Shaping a nanobody against a helix-turn-helix protein

The surface covered by the binder ran along one helix of the target, through the loop after it and into the start of the next helix, with a stretch near the N terminus at its edge. It was rich in arginines, with a few acidic residues and small alanines between them. The target was a helix-turn-helix domain-containing protein from Caulobacteraceae, and the binder was a nanobody.

Target sequence: MRRIAVKLSPRQIQCLDLVRLGRTSPQIAQVLGLSARTVDQYVAEACARLQARNRTHAVAESLRLGLISQTTATASRPSRGVR

Starting nanobody: QVQLVESGGGLVQPGGSLRLSCVASGFTSSSDKVAAMGWFRQAPGKEREGLSRILSSDGPYTSYSDSVKGRFTISRDNAKNTVYLQMNSLKPEDTAVYYCARIDYSVSGDGLTEYWGQGTQVTVSS

Folding the sequences together gives this model.
């Protein structure tokens, strides 16, 4: 519908991908060598850019737009056949 | 007390230009939130439509709807706490009440808060 190119920073992408995997901000901070507050800032900025109401919505939008999940080989895939 | 006040609306001929202003007052800078400012419009009998937004990050981030991209430009003057919408190549279908909005995204993930201006009328007619 509305065609807006959304661009996320590399840190925003890293943070959202870890949110997709179920990590909390302190856990993401530990993985990335940041503070939890800095992680929260990256996620909130990503929400604003995506017009997402919360981080769960931001993950869903990022997946829909192809902005995250590129770190996995799940593209080999499990389509249950052709539709 | 927080307030958004739009100005700059009016009557203009097709192909003309207007510049809308939105002055924000009473808002504080806070590391607890990320703020977006934007412009919306509503024509009689239609749903409100988002047009453009601007937010602060390491560099300014702007976005536009397809209906106005290339014709409208959002900009900001932080010293004046003012956001502008430069509207060029206006068409009769741009006739609407134009609203400024501010959306504060909580960094804690508790949601968002929306603030709206009163609106300013733009009429594009020969």
């Amino acid at each position: 519908m509305r065609r807006i190119a959304v661009k996320l920073s590399p840190r925003q992408i890293q943070c959202l991908d870890l949110v997709r995997l179920g990590r909390t901000s302190p856990q993401i901070a530990q993985v990335l060598g940041l503070s939890a507050r800095t992680v929260d800032q990256y996620v909130a900025e990503a929400c604003a850019r995506l017009q997402a109401r919360n981080r769960t919505h931001a993950v869903a939008e990022s997946l829909r737009l192809g902005l995250i999940s590129q770190t996995t080989a799940t593209a080999s895939r499990p389509s249950r056949g052709v539709r | 007390q927080v307030q958004l006040v739009e100005s700059g609306g009016g009557l203009v001929q097709p192909g003309g230009s207007l510049r809308l202003s939105c002055v924000a007052s009473g808002f504080t800078s806070s590391s607890d939130k990320v703020a977006a400012m934007g412009w919306f419009r509503q024509a009689p009998g239609k749903e409100r439509e988002g047009l453009s937004r601007i937010l602060s990050s390491d560099g300014p981030y702007t976005s536009y709807s397809d209906s106005v991209k290339g014709r409208f430009t959002i900009s900001r003057d932080n010293a004046k706490n003012t956001v502008y919408l430069q509207m060029n190549s206006l068409k009769p279908e741009d006739t609407a009440v134009y609203y400024c909005a501010r959306i504060d995204y909580s960094v804690s993930g508790d949601g968002l808060t929306e603030y709206w201006g009163q609106g300013t009328q733009v009429t594009v007619s020969s």

Residues were numbered sequentially along each chain, not by an antibody scheme. Every structure and every verdict on binding came from computation, and none from measurement.

In the starting model, the binder's CDR1 loop met target R37, Q41, A44 and E45. CDR2 lay around target A48, R49 and Q51, while CDR3 stretched from target D40 to R53. Each step made one swap in the running best, which at first was this design.

The first step swapped L to F at position 112 in CDR3, where leucine had rested against target R53. With phenylalanine in place, the binder was predicted to outbind the starting design by a wide margin, and it became the running best. The ring kept that contact, and binder D110 gained packing against target N54 and a hydrogen bond to the backbone of target R55. A broad, flat side chain may have suited the flat end of the arginine and steadied the neighboring loop.

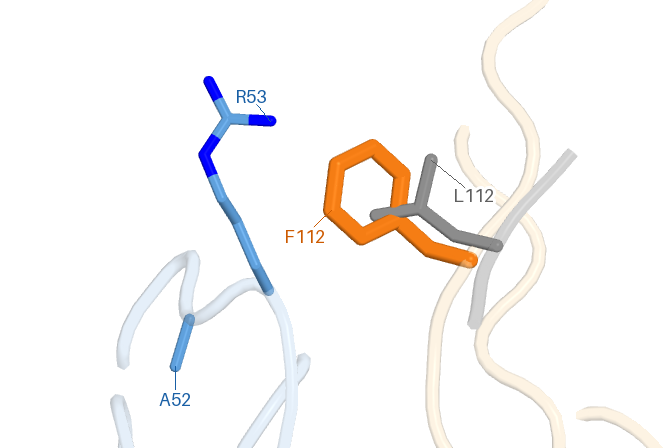
L to F at position 112, with the old side chain gray, the new one orange, and target A52 and R53 blue. Dashes in these pictures mark polar contacts in a single prediction; the description keeps to bonds found in a majority of the models.

Next came V to H at position 34 in CDR1, where valine sat on target A44 and E45. With histidine, the nanobody was predicted to bind much less tightly. The model could not place it reliably, so no new contacts could be read. Possibly the larger, polar ring did not fit so close to the helix.

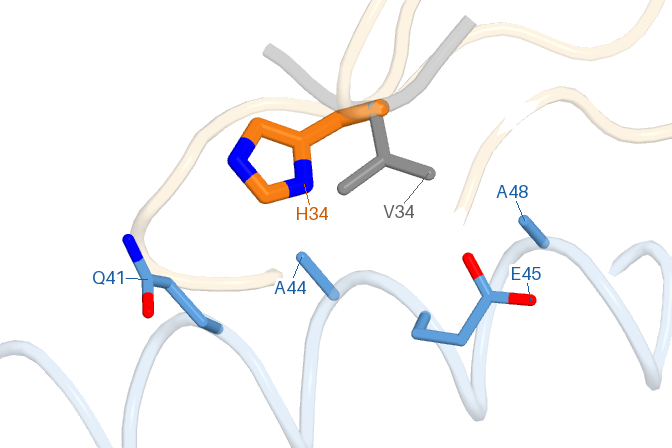
V to H at position 34, with target Q41, A44, E45 and A48.

In CDR2, Y to Q at position 61 replaced a tyrosine that lay against target K7 and R49 and hydrogen-bonded to the K7 backbone. The computed binding outlook was negative. Glutamine formed a hydrogen bond with R49 but lost K7, suggesting that tyrosine was valuable because it bridged two parts of the target.

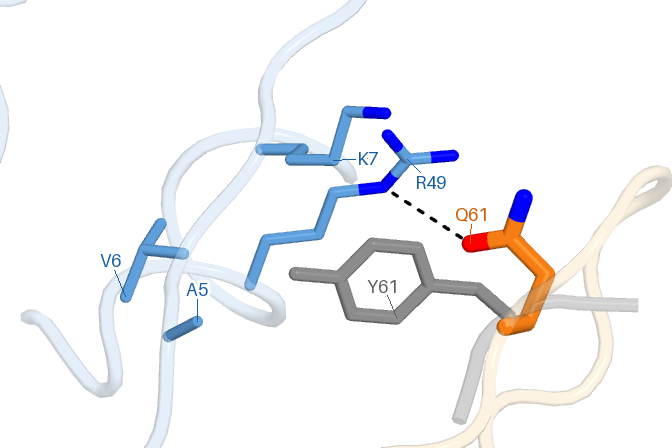
Y to Q at position 61, with target A5, V6, K7 and R49.

The swap of F to S at position 112 took away the ring lying on target R53. By prediction, it greatly impaired binding. Serine held no lasting contact, and binder D110 lost its hydrogen bond to the target R55 backbone. Serine was probably too short to reach the arginine and support the loop.

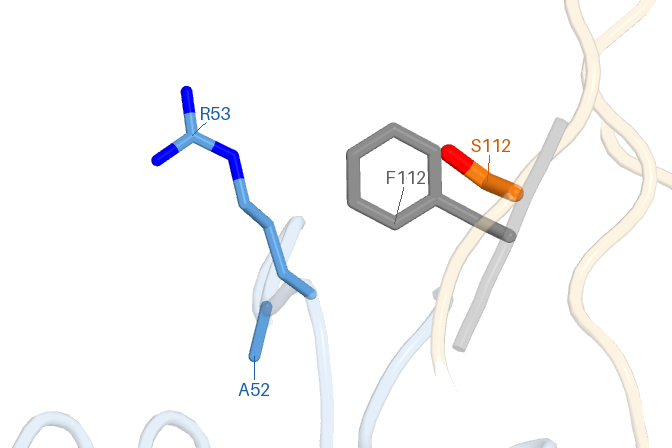
F to S at position 112, with target A52 and R53.

One residue earlier, G to S at position 111 changed a glycine that only grazed target R53. With serine in place, the binder was expected to underperform the running best. Serine found no stable partner, and the bond from binder D110 to the target R55 backbone was again lost. Glycine permits backbone shapes that other residues resist, and this loop may have needed one.

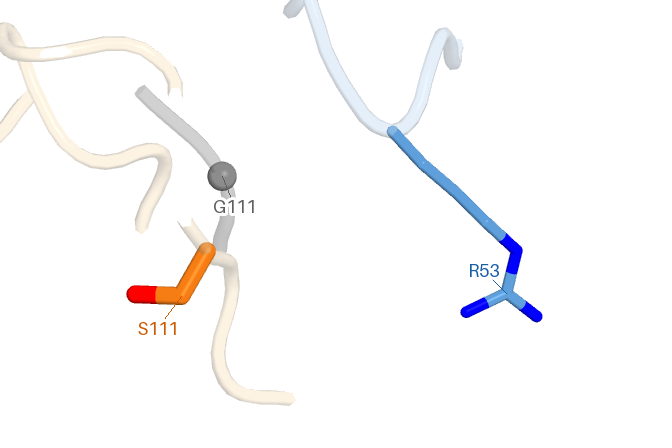
G to S at position 111, with target R53.

The following step, G to E at position 111, put an acid where glycine had brushed target R53. With glutamate, the modelled binder held the target less tightly. Its contact with R53 stayed marginal and no salt bridge formed, so the opposite charge apparently offered little to repay the loss of glycine.

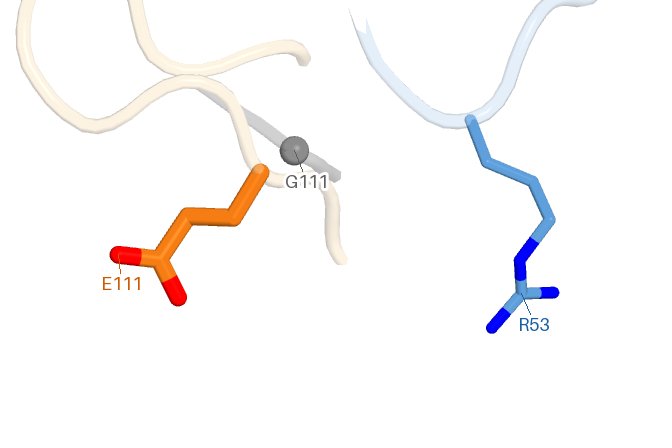
G to E at position 111, with target R53.

Then G to R at position 111 placed a positive charge at that same glancing contact with target R53. The predicted outlook for binding was strongly negative. The new arginine made no persistent contact. Repulsion from this basic patch may have added to the cost, but neutral, acidic and basic replacements had all lost ground, which pointed to a need for glycine itself.

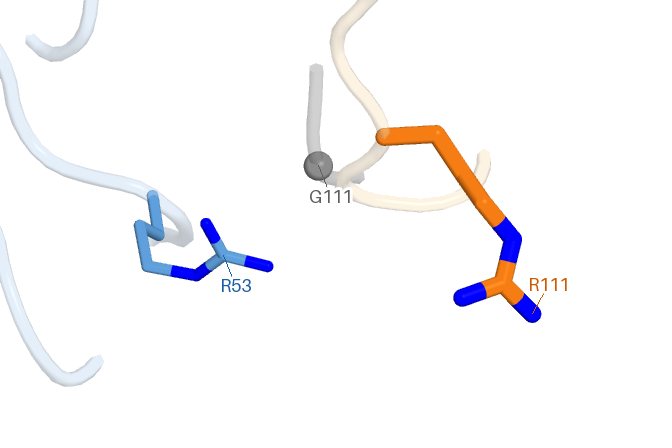
G to R at position 111, with target R53.

Also in CDR3, S to D at position 108 altered a serine with no regular partner on the target. The calculation indicated that this impaired binding. Yet aspartate formed a salt bridge with target R37, so the contacts did not explain the result. In general, an exposed ion pair need not repay the cost of drawing its charges out of water.

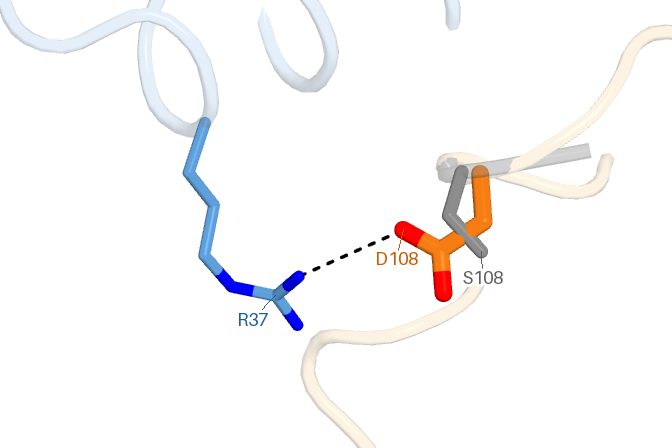
S to D at position 108, with target R37.

The swap of Y to H at position 61 put a smaller ring in place of the one spanning target K7 and R49. With histidine there, the binder was predicted to fall short of the running best. Histidine packed against R49 and hydrogen-bonded to it but lost K7, and binder D58 came close to the like-charged target E45. Both the shorter reach and that repulsion may have counted.

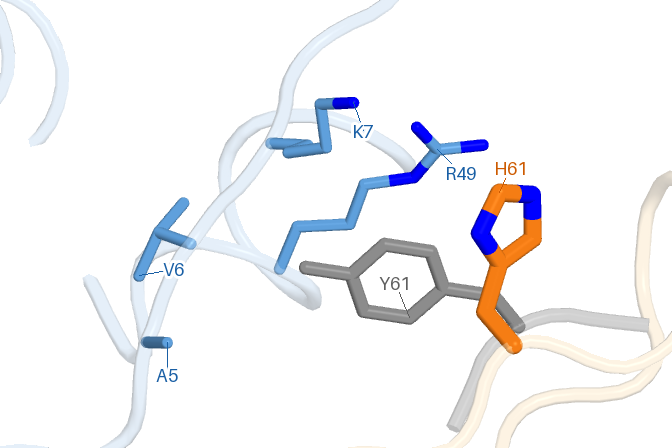
Y to H at position 61, with target A5, V6, K7 and R49.

Elsewhere in CDR2, S to L at position 56 replaced a serine that had no lasting contact with the target. With leucine, the nanobody was predicted to bind more tightly, and this design, still carrying F112, became the running best. Leucine did not engage the target either, but binder D58 gained a salt bridge with target R49. The benefit was probably indirect, perhaps through a change in how CDR2 sat.

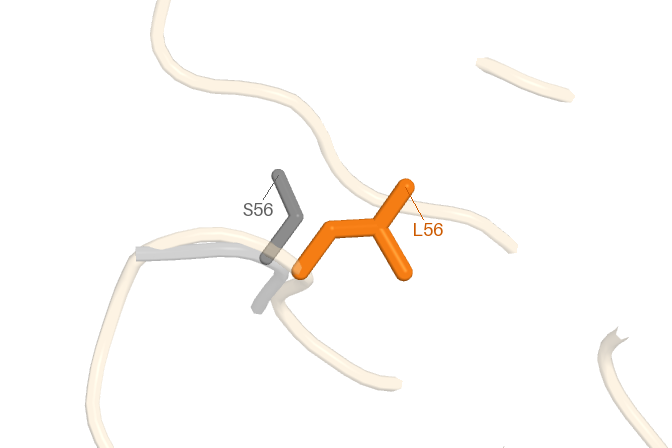
S to L at position 56, with no target residue near enough to be drawn.

Next, D to E at position 110 lengthened a CDR3 acid that packed against target N54 and R55, hydrogen-bonded to the R55 backbone and formed a salt bridge with its side chain. The computed binding outlook was sharply negative. Glutamate merely brushed N54. Since the charge was unchanged, one extra methylene had probably carried the carboxylate out of position.

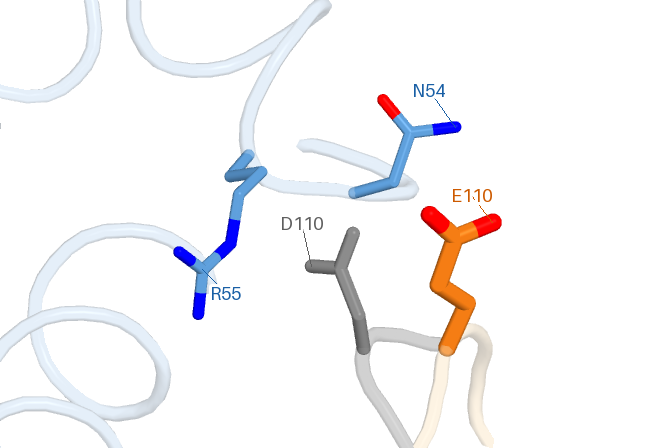
D to E at position 110, with target N54 and R55.

The swap of Y to V at position 61 set a short, branched residue where tyrosine touched target K7 and R49. It was predicted to weaken binding. Valine kept only the packing against R49. Like glutamine and histidine, it gave up K7, which strengthened the inference that tyrosine's reach mattered.

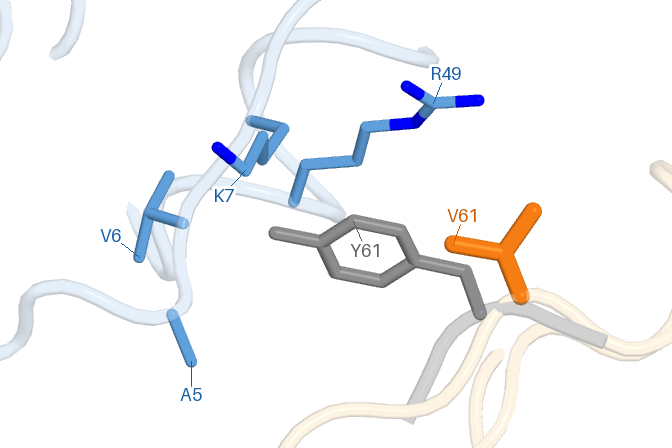
Y to V at position 61, with target A5, V6, K7 and R49.

In CDR3, V to E at position 107 changed a valine nestled against target D40 and Q41. With glutamate in place, the binder was expected to trail the running best by a long way. Glutamate scarcely met D40, plausibly because the two acids repelled each other. Binder S31 lost its hydrogen bond to target R37, and binder D110 lost its packing on target N54 and its bond to the R55 backbone. New hydrogen bonds from binder S57 to target E45, and between the backbones of binder G111 and target R53, evidently did not compensate.

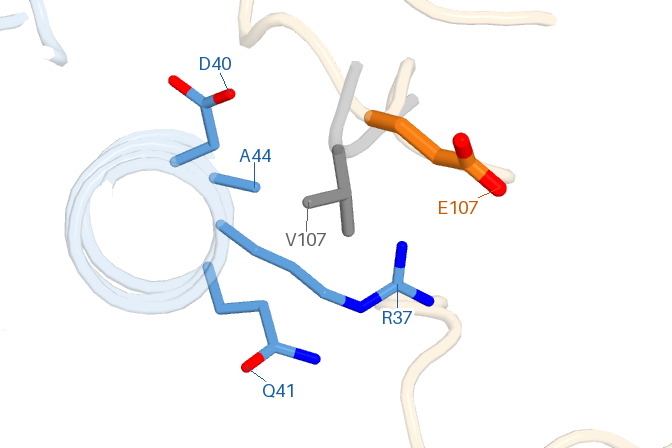
V to E at position 107, with target R37, D40, Q41 and A44.

Then V to Y at position 107 brought an aromatic ring to valine's place on target D40 and Q41. With tyrosine, the modelled binder held the target far less tightly. The ring touched target R37, D40, Q41 and A44, and the backbone bond between binder G111 and target R53 appeared again. However, binder S31 lost its hydrogen bond to target R37, binder D58 its salt bridge to target R49, and binder D110 its bond to the target R55 backbone. The bulk probably shifted the nanobody, buying local contact at the expense of all three loops.

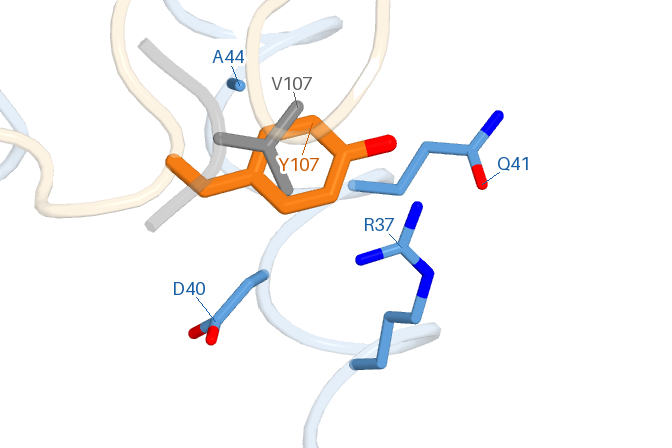
V to Y at position 107, with target R37, D40, Q41 and A44.

The swap of F to Q at position 112 exchanged the ring on target R53 for a flexible amide. The predicted outlook for binding was very unfavorable. Glutamine still lay against R53, but binder D110 lost its packing and salt bridge with target R55. As with the original leucine, simply touching R53 seemed insufficient to keep the loop well seated.

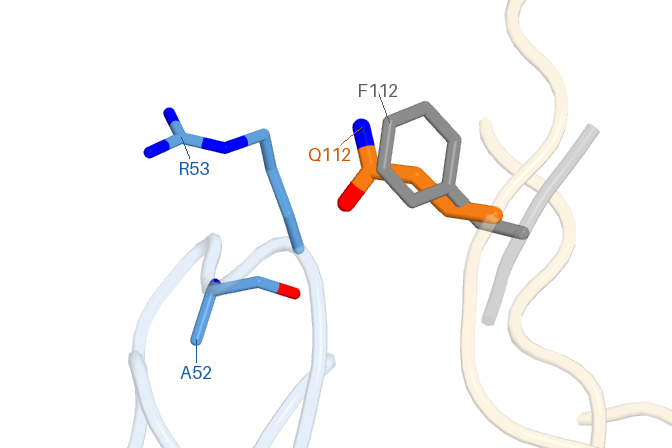
F to Q at position 112, with target A52 and R53.

Back in CDR1, V to M at position 34 put a longer nonpolar chain where valine met target A44 and E45. By prediction, it severely impaired binding. No dependable bound arrangement emerged, leaving no contacts to interpret. Because polar histidine and nonpolar methionine had fared alike, size or shape seemed a likelier cause than polarity.

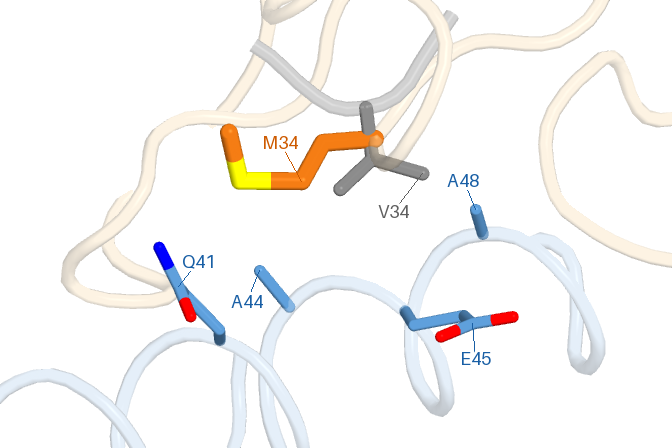
V to M at position 34, with target Q41, A44, E45 and A48.

Next, F to R at position 112 replaced the ring against target R53 with a positively charged group. With arginine in place, the binder was predicted to roughly match the running best, which kept its phenylalanine. The arginine packed against target A52 and R53 and hydrogen-bonded to the backbone of target Q51, perhaps offsetting the nearby like charge of R53. Arginine and phenylalanine both end in a broad, flat group, which may have been what this site rewarded.

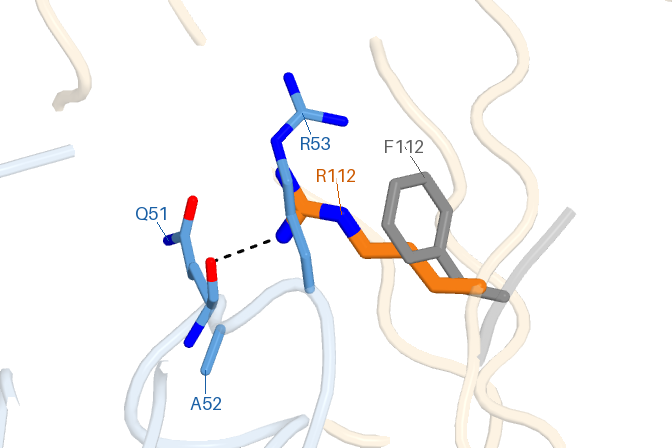
F to R at position 112, with target Q51, A52 and R53.

The swap of D to W at position 110 put a large aromatic residue in place of the acid that held target N54 and R55. With tryptophan, the nanobody was expected to bind much more weakly. It only skimmed target R53, N54 and R55. Binder S57 gained a hydrogen bond to target E45, while binder D58 lost its salt bridge to target R49. Extra surface apparently could not replace a short, precisely placed acid.

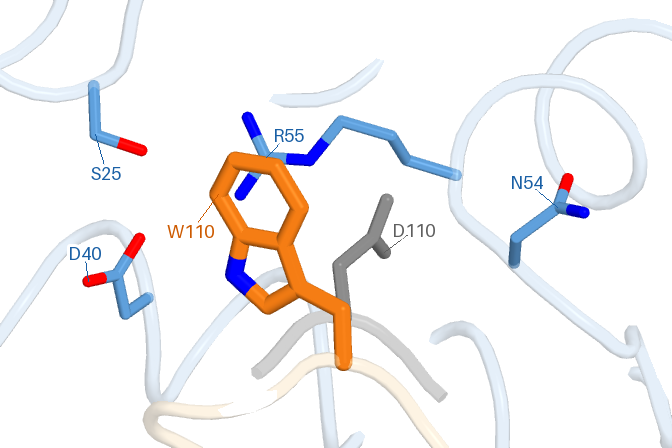
D to W at position 110, with target S25, D40, N54 and R55.

Then D to Q at position 110 offered a neutral amide to aspartate's partners, target N54 and R55. The computed binding outlook was strongly negative. Glutamine made a hydrogen bond to R55 but lacked the salt bridge, the backbone bond and the packing, and binder S31 lost its bond to target R37. Together with glutamate and tryptophan, it suggested that this position needed aspartate's short reach and probably its charge.

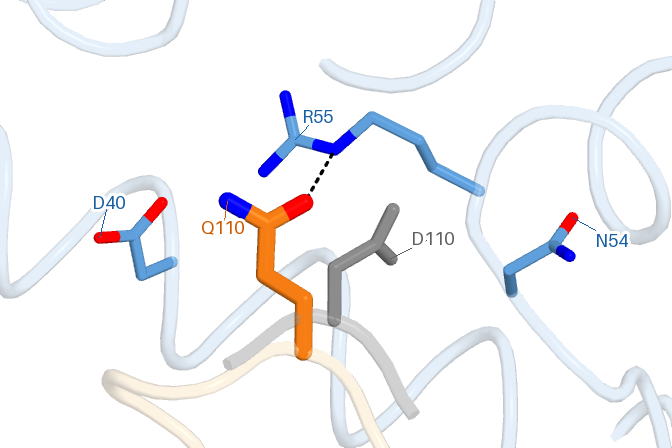
D to Q at position 110, with target D40, N54 and R55.

The best design overall carried two swaps, L to F at position 112 and S to L at position 56. It was predicted to bind far better than the starting nanobody, with moderate confidence in the modelled interface.

Final nanobody: QVQLVESGGGLVQPGGSLRLSCVASGFTSSSDKVAAMGWFRQAPGKEREGLSRILLSDGPYTSYSDSVKGRFTISRDNAKNTVYLQMNSLKPEDTAVYYCARIDYSVSGDGFTEYWGQGTQVTVSS

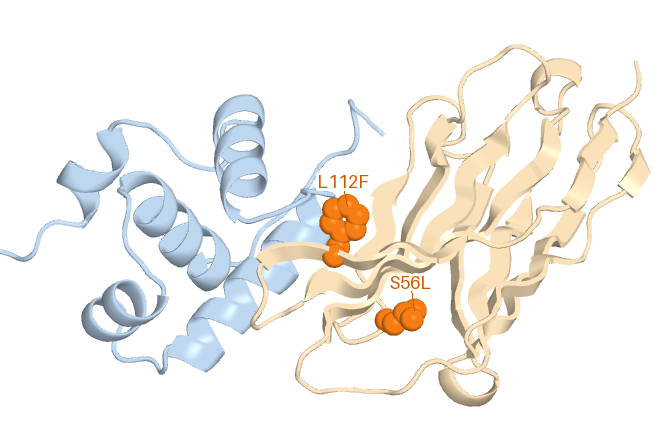
The whole final complex, with the target pale blue, the binder pale orange, and the changed side chains L56 and F112 as orange spheres.

The predictions favored a closely fitted CDR3 against target R53, N54 and R55. That meant aspartate at binder position 110 to hold both the backbone and side chain of R55, glycine at 111, and a broad, flat side chain at 112, where arginine did about as well as phenylalanine. Against the helix, they favored compact valines at binder positions 34 and 107. In CDR2, they favored tyrosine at 61 to span target K7 and R49, and leucine at 56, which came with the salt bridge from binder D58 to target R49.

The remaining contacts were never tested by a swap: binder S31 with target R37, binder R53 with target Q51, and binder Y105 with target C47 and A48. The predictions argued against larger residues at binder positions 34 and 107, acids at 107 and 108, smaller residues at 61 and 112, and every replacement tried at 110 and 111. They tended to reward keeping the existing network across the three loops over adding a new contact at one spot.